# Fitting a nanobody to a strand edge and its flanking loops

How can a binder cover greasy side chains while satisfying the polar groups scattered among them? This site mixes leucines, prolines and aromatic rings with aspartates, glutamines and exposed backbone, and burying a polar group without a partner is costly. It belongs to a secretion system C-terminal sorting domain-containing protein from Candidatus Sulfopaludibacter sp. SbA4.

Target sequence: MALRSQLIYISLFLLATTVSTRGQLRPITAPTGQPVVFPSEVVIVSRHGVYPPRINRPQGPFVLHIENRFANHEEVFTLVRDGSTTALLQLTTSRSKARDYAAMDLQPGLYHLQFRNNPKFSVDIAITN

Starting nanobody: QVQLVESGGGSVQAGGSLRLSCVASGDTSNFLLVGWFRQAPGKEREGVAALFVGSGKTYYADSVKGRFTVSLDNAKNTVYLQMNSLKPEDTALYYCAARRMGSGPSLSLEDADYWGQGTQVTVSA

The two are predicted to dock like this:
């Protein structure tokens, strides 16, 4: 009974903390310090491909969480608007950092998350009104 | 290089109004979040108002809701704080702050990449 309760508590604790901060065990906070929950989108990349290959969401602030499951974890991800080559932001993963996170609030439109080391992969991000 | 410069502070009687301005220079194209902090003598700095640049969503501290309004004029690269029904407890140094997209997972303006110098607001009884 006690061991099962501790396992449930640990699992719930880890899930709550991994959503809220970059490598830190912190709750999600509002822009002015008030408690507010913001949505996140998770992208997992491996030798088998990208999941999901497309994100559809309404306009609003969110956190993109990238997890790189390649053995070396080496990748640079560049976000561009459809039809543009100007980088809006970059994320990186490496042997010492298999995950990266970026907060964003995109205007409606289509965006591409491009992969430097694996250019055959990409993620489309469609933002609607 | 981004710089934020506040103006519009001053002295006003309780019940009065002021409008603060924060002009951003440099590359503002990737701003995620802009807004205002304040710090009164002997107190910790607190968030007052914030605006997400993309969606226009706004957030306010409870102590200022209904009295203060944050807004953005993209054409002028200027963030405003309209302060109405001012109270002596609103007396503080007011700071403009901005956060870029992709600077990490934080959606908090406390983790801003750029800060202004501050402008003083004094509200007398």
């Amino acid at each position: 009974m006690a061991l099962r309760s501790q396992l449930i508590y640990i699992s719930l604790f880890l899930l709550a903390t991994t959503v809220s901060t970059r490598g830190q065990l912190r709750p999600i906070t509002a822009p002015t310090g008030q408690p507010v929950v913001f949505p996140s989108e998770v992208v997992i990349v491996s030798r088998h491909g990208v999941y999901p290959p497309r994100i559809n969401r309404p306009q609003g602030p969110f956190v993109l969480h990238i997890e790189n499951r390649f053995a070396n974890h080496e990748e640079v991800f560049t976000l561009v608007r459809d039809g543009s080559t100007t980088a809006l932001l970059q994320l990186t993963t490496s042997r010492s950092k298999a995950r990266d996170y970026a907060a964003m609030d995109l205007q409606p439109g289509l965006y591409h998350l491009q992969f430097r080391n694996n250019p055959k992969f990409s993620v489309d991000i469609a933002i609607t009104n | 290089q981004v710089q934020l410069v506040e103006s519009g502070g001053g002295s006003v009687q309780a019940g009065g109004s002021l409008r603060l301005s924060c002009v951003a220079s440099g590359d503002t194209s990737n701003f995620l979040l802009v807004g205002w902090f304040r710090q009164a003598p002997g107190k910790e700095r607190e968030g007052v108002a914030a605006l997400f640049v993309g969606s226009g969503k706004t957030y306010y501290a409870d102590s200022v809701k209904g009295r203060f309004t944050v807004s953005l004029d993209n054409a002028k690269n200027t963030v405003y704080l309209q302060m109405n029904s001012l109270k002596p407890e609103d007396t503080a140094l007011y700071y403009c702050a901005a956060r870029r997209m992709g600077s990490g997972p934080s959606l908090s303006l406390e983790d801003a990449d750029y800060w202004g110098q501050g402008t003083q607001v004094t509200v007398s009884a």

All structures and binding outcomes here are predictions, with no measurements behind them. Numbering runs sequentially along each chain, without an antibody scheme. Every replacement is made in the binder, and each design is built on and compared with the best so far, called the reference.

## 1. Position 108

Serine 108, a CDR3 residue that grazes target Thr29, Ala30 and Pro31, changes to aspartate. The design is expected to bind about equally well, so the reference stands. Asp108 hydrogen-bonds to target Thr29, but binder Tyr60 loses its backbone bond to target Gln34, and the effects may cancel.

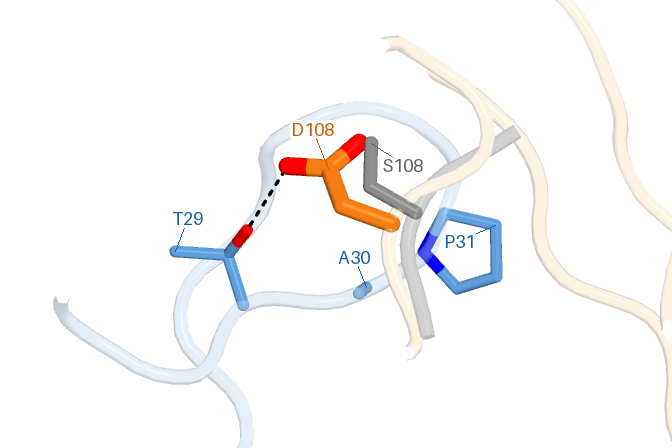
Serine 108 (gray) to aspartate (orange), with target Thr29, Ala30 and Pro31 (blue). These views use one predicted model apiece and draw its polar contacts as dashes; a bond that most other predictions lack is treated as absent in the text.

## 2. Positions 33, 52 and 55

The replacements are leucine 33 to phenylalanine, phenylalanine 52 to arginine and serine 55 to glycine. Leu33, in CDR1, touches target Pro31. In CDR2, Phe52 lies against target Pro31, Phe38, Pro61 and Asp105, while Ser55 touches target Gln59 and bonds to Asp105 through backbone and side chain.

A much weaker binder is expected. The nanobody shifts: Phe33 meets target Phe38, Arg52 keeps only target Pro61, and Gly55 has no lasting partner. Binder Gly54 also loses its backbone bonds, suggesting that CDR2 comes unanchored.

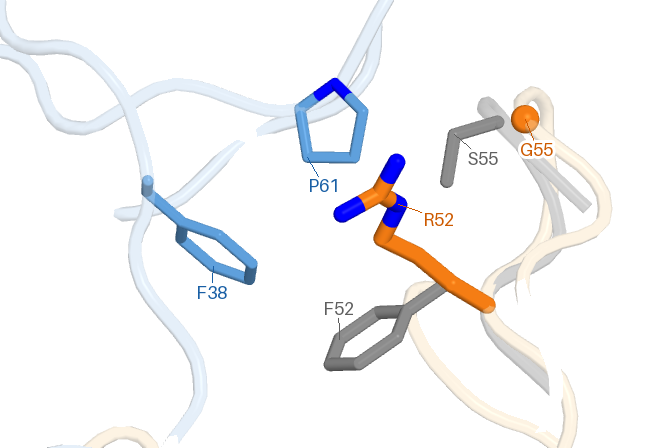
Phenylalanine 52 to arginine and serine 55 to glycine near target Phe38 and Pro61, with the old binder overlaid on the new pose.

## 3. Position 54

Glycine 54, whose backbone bonds to target Gln59, Asp105 and Gln107, changes to alanine. This design is expected to be a stronger binder and becomes the reference. Ala54 keeps the bonds to target Gln59 and Gln107 and nestles against Asp105, Leu106 and Gln107. Its methyl group probably fills spare room and may steady CDR2.

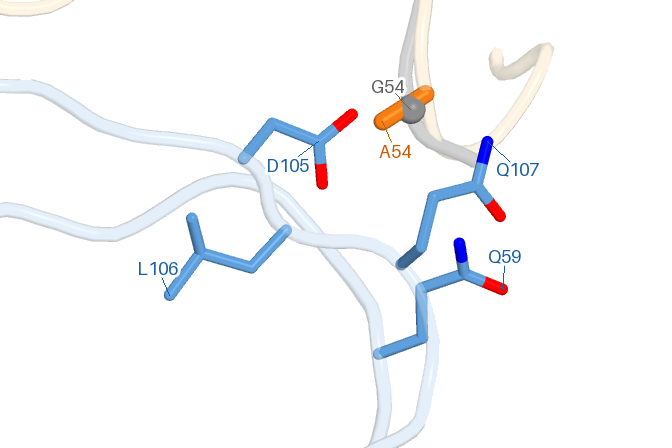
Glycine 54 to alanine, with target Gln59, Asp105, Leu106 and Gln107.

## 4. Positions 59, 105 and 107

This design changes tyrosine 59 to arginine, proline 105 to glutamine and leucine 107 to glutamate. Tyr59, in CDR2, covers target Val36 and Phe38. In CDR3, Pro105 meets target Tyr101, and Leu107 meets target Ile28, Phe38, Val63 and Ala103.

Expected binding is far weaker. Arg59 moves to target Thr32, Glu107 moves to target Val36, and Gln105 stays on target Tyr101. Charged groups probably suit the nonpolar patch around target Phe38 poorly.

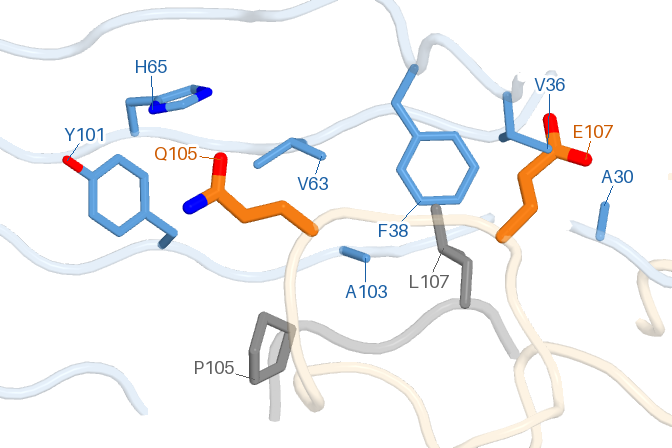
Leucine 107 to glutamate and proline 105 to glutamine, with target Val36, Phe38, Val63 and Tyr101.

## 5. Positions 55, 106 and 107

Serine 55 goes to isoleucine, serine 106 to glycine and leucine 107 to proline. Ser55 bonds to target Asp105, Ser106 brushes target Ala103, and Leu107 covers the target's Phe38 patch.

The result is expected to be a much weaker binder. No dependable bound arrangement emerges, so contacts cannot explain it, though isoleucine lacks the hydroxyl that Ser55 offers.

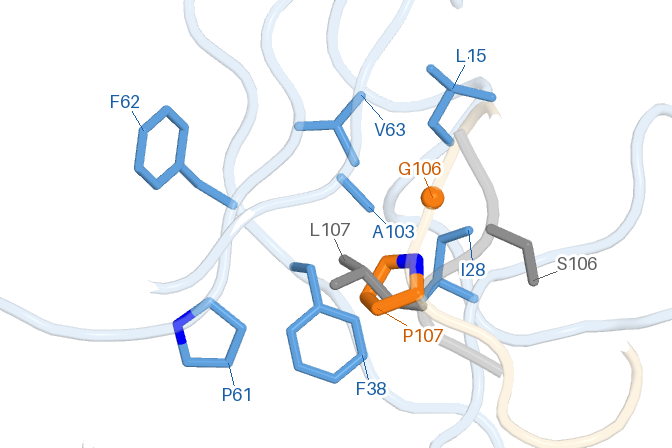
Leucine 107 to proline and serine 106 to glycine, overlaid on the earlier pose near target Ile28, Phe38, Val63 and Ala103.

## 6. Positions 28, 102 and 107

The replacements are threonine 28 to isoleucine, glycine 102 to arginine and leucine 107 to glycine. Thr28, in CDR1, has no regular partner, Gly102 pairs backbones with target Ala103, and Leu107 covers the same nonpolar patch.

A stronger binder is expected, and all three enter the reference. Ile28 remains unengaged, while Arg102 and Gly107 only skim the target. However, binder Met101 gains target Leu88 and Leu89, and binder Gly104 switches its backbone bond from target Ala103 to Tyr101. CDR3 seems to settle differently along the strand, though no single replacement can be credited.

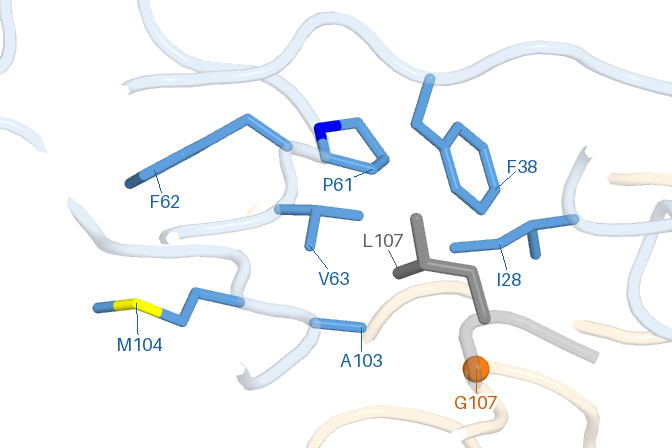
Leucine 107 to glycine, with target Ile28, Phe38, Val63 and Ala103.

## 7. Positions 99, 105 and 108

Within CDR3, arginine 99 changes to valine, proline 105 to phenylalanine and serine 108 to asparagine. Arg99 has no lasting target contact, Pro105 rests on target Tyr101, and Ser108 grazes target Ala30 and Pro31.

The design is expected to bind more strongly and becomes the reference. Val99 and Asn108 contribute little contact, but Phe105 pairs backbones with target Ala103. Binder Ser103 bonds to target Asp100, binder Ser106 meets target Tyr101, and binder Ala54 regains its bond to target Asp105. Replacing proline supplies a backbone NH, which may improve strand pairing, although that change is not tested alone.

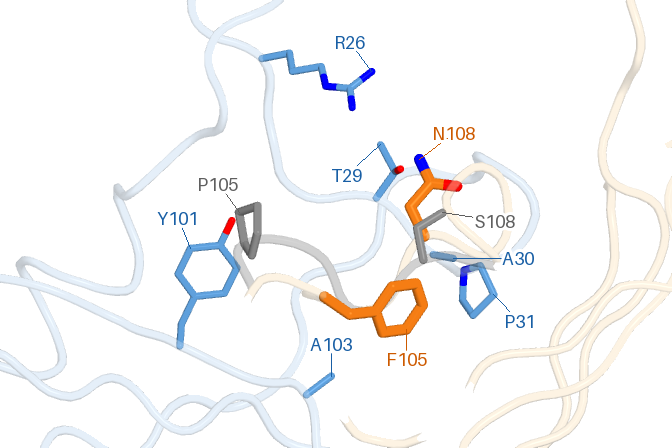
Proline 105 to phenylalanine and serine 108 to asparagine near target Pro31, Tyr101 and Ala103, with the old binder overlaid on the new pose.

## 8. Position 55

Serine 55, a hydrogen-bond partner of target Asp105, changes to aspartate. Predicted binding weakens sharply, and the nanobody cannot be placed reliably. Trading a hydroxyl donor for a carboxylate beside another carboxylate plausibly causes repulsion.

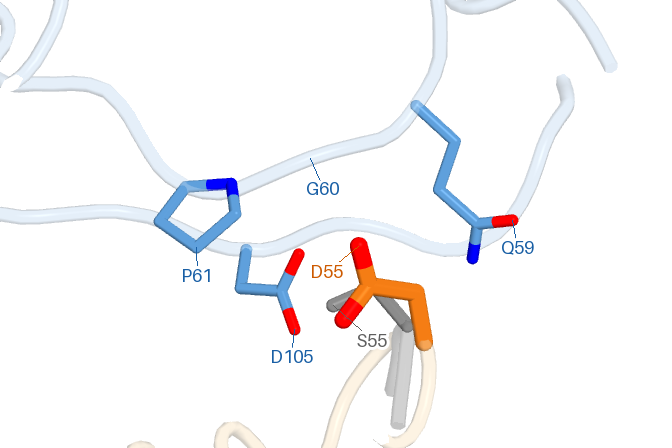
Serine 55 to aspartate, overlaid on the earlier pose near target Gln59 and Asp105.

## 9. Positions 59, 102 and 106

This design changes tyrosine 59 to histidine, arginine 102 to leucine and serine 106 to alanine. Tyr59 now covers target Ala30, Pro31 and Phe38; Arg102 skims target Leu89, Tyr101 and Ala102; Ser106 touches target Tyr101.

It is expected to be a far weaker binder. His59 keeps only target Pro31, Leu102 remains peripheral, and Ala106 meets target Ile28. Bonds to target Asp100 and Pro31 disappear, so a loosened CDR3 may compound the smaller ring's reduced coverage.

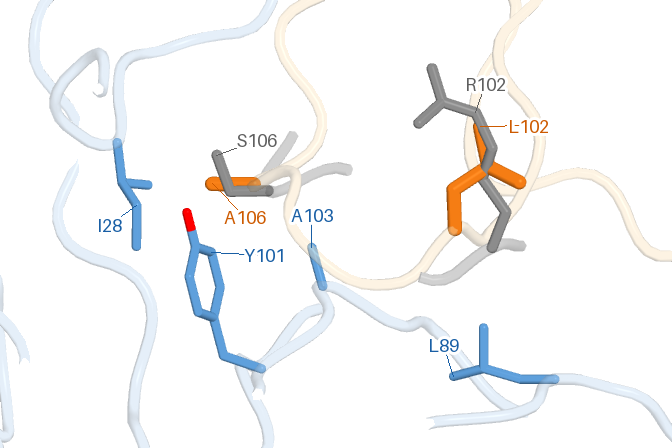
Serine 106 to alanine and arginine 102 to leucine, with target Ile28, Leu89, Tyr101 and Ala103.

## 10. Positions 103, 104 and 105

Serine 103 goes to valine, glycine 104 to proline and phenylalanine 105 to leucine. The old residues bond to target Asp100, Tyr101 and Ala103, respectively.

Much weaker binding is expected, and the modelled complex is too uncertain to interpret. Valine lacks a hydroxyl and proline a backbone NH, so strand pairing may suffer.

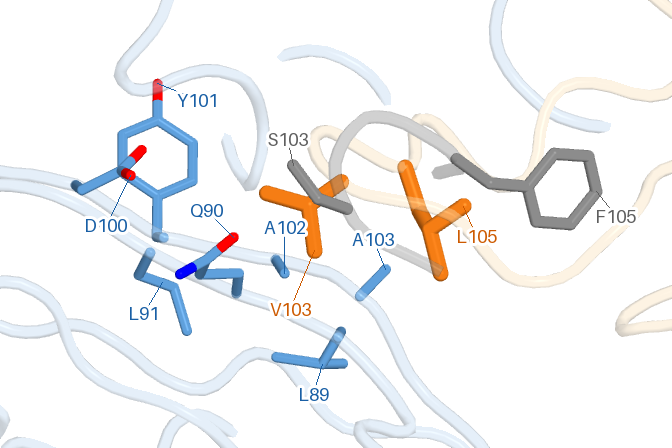
Serine 103 to valine and phenylalanine 105 to leucine, with target Leu91, Asp100, Tyr101 and Ala103.

## 11. Positions 102, 106 and 110

The replacements are arginine 102 to methionine, serine 106 to aspartate and glutamate 110 to glutamine. Arg102 lightly touches the target strands, Ser106 rests on target Tyr101, and Glu110 brushes target Pro31.

The expectation is a much weaker binder. Met102 grazes target Ala102, Gln110 is unengaged, and Asp106 forms a salt bridge with target Arg26. That bridge apparently cannot repay the loss of CDR3 bonds to target Pro31, Asp100 and Ala103.

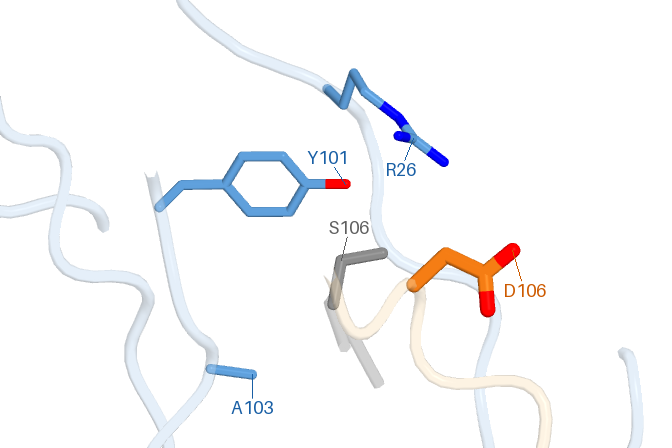
Serine 106 to aspartate, with target Arg26, Tyr101 and Ala103.

## 12. Position 32

In CDR1, leucine 32, which lies against target Ala103, Met104 and Asp105, changes to serine. This is expected to be a far weaker binder. Ser32 scarcely reaches target Met104 and Asp105, and binder Ala54 loses its bond to the latter. Leucine's bulk probably both covers the surface and supports neighbouring contacts.

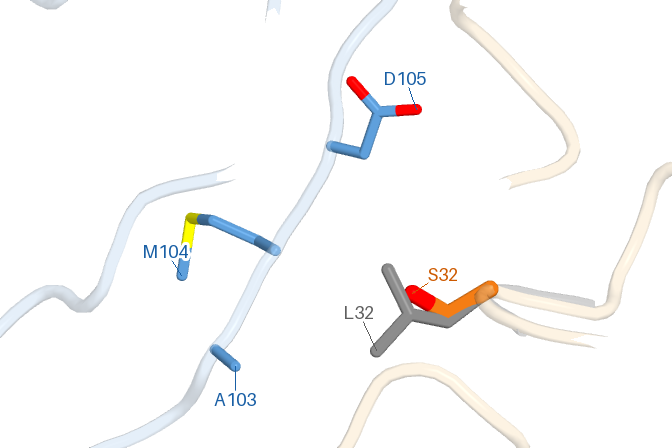
Leucine 32 to serine, with target Ala103, Met104 and Asp105.

## 13. Position 107

Glycine 107, in light contact with target Thr29 to Pro31, Phe38 and Ala103, changes to aspartate. Expected binding falls steeply. Asp107 leans on target Ile28 and Thr29, while CDR3 loses its bonds to target Asp100 and Ala103. As with glutamate earlier, the charge may avoid the nonpolar patch, disturbing the loop.

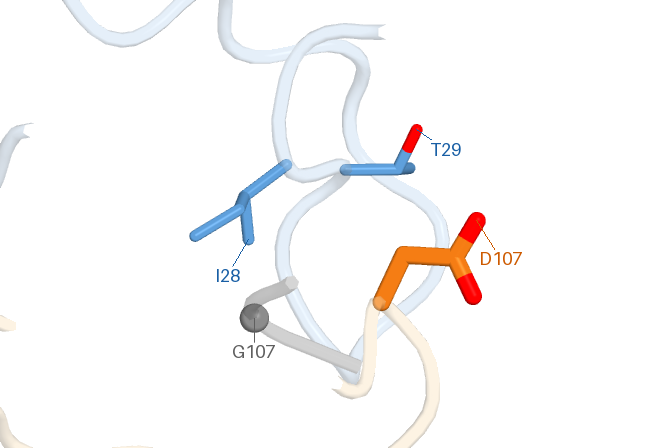
Glycine 107 to aspartate near target Ile28 and Thr29, with the old binder overlaid on the new pose.

## 14. Position 59

Tyrosine 59, covering target Ala30, Pro31 and Phe38, changes to arginine. A weaker binder is expected. The nanobody shifts, Arg59 merely brushes target Val36, Val37 and Pro61, and binder Leu33, Ala50 and Phe52 all leave target Pro31. The tyrosine ring likely helps hold this cluster together.

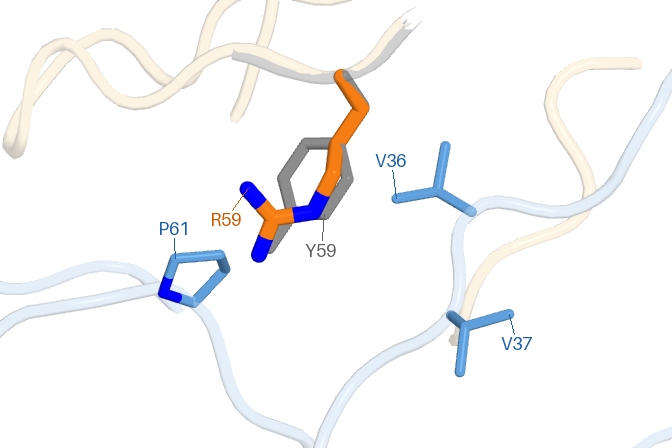
Tyrosine 59 to arginine near target Val36, Val37 and Pro61, with the old binder overlaid on the new pose.

## 15. Position 103

Serine 103, bonded to target Asp100, changes to leucine. The design is expected to be a much weaker binder. Leu103 contacts target Gln90 and Leu91, which seems a poor exchange for the small side chain and its hydrogen bond.

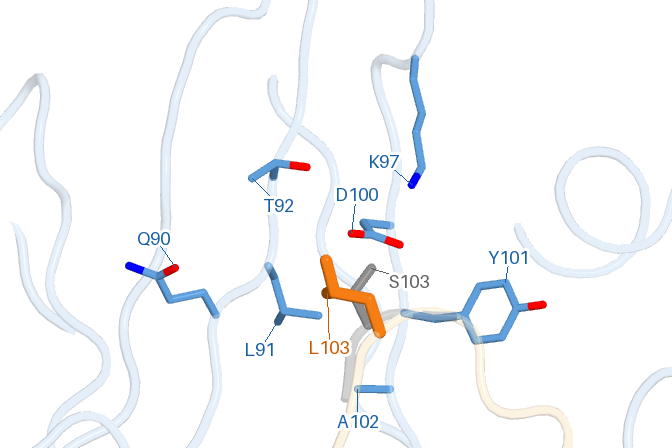
Serine 103 to leucine, with target Gln90, Leu91 and Asp100.

## What the predictions favor

Design 7 is the overall best and is expected to be a far stronger binder than the start. It carries Ile28, Ala54, Val99, Arg102, Phe105, Gly107 and Asn108.

Final sequence: QVQLVESGGGSVQAGGSLRLSCVASGDISNFLLVGWFRQAPGKEREGVAALFVASGKTYYADSVKGRFTVSLDNAKNTVYLQMNSLKPEDTALYYCAAVRMRSGFSGNLEDADYWGQGTQVTVSA

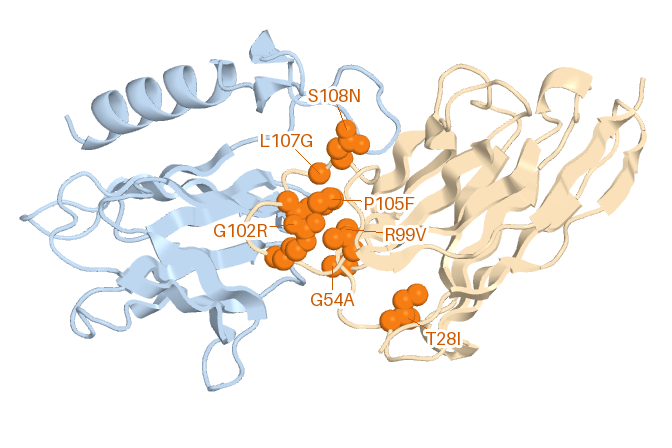
The final complex, with the target pale blue, the binder pale orange and side chains that differ from the start as orange spheres.

The predictions favor nonpolar coverage: binder Phe52 and Tyr59 over target Pro31 and Phe38, binder Leu32 against target Met104, and binder Met101 against target Leu88 and Leu89. Beside target Asp105, they favor small binder residues, with a methyl at position 54 and a hydroxyl at 55.

In CDR3, they favor serine at 103 for target Asp100, and backbone at 104, 105 and 109 free to pair with target Tyr101, Ala103 and Pro31. Glycine at binder position 107 is compatible with this arrangement, though its own contribution is unresolved. They disfavor acids at binder positions 55 and 107, arginine at 59, a small polar residue at 32, and new side-chain contacts gained at the expense of CDR3's hydrogen bonds.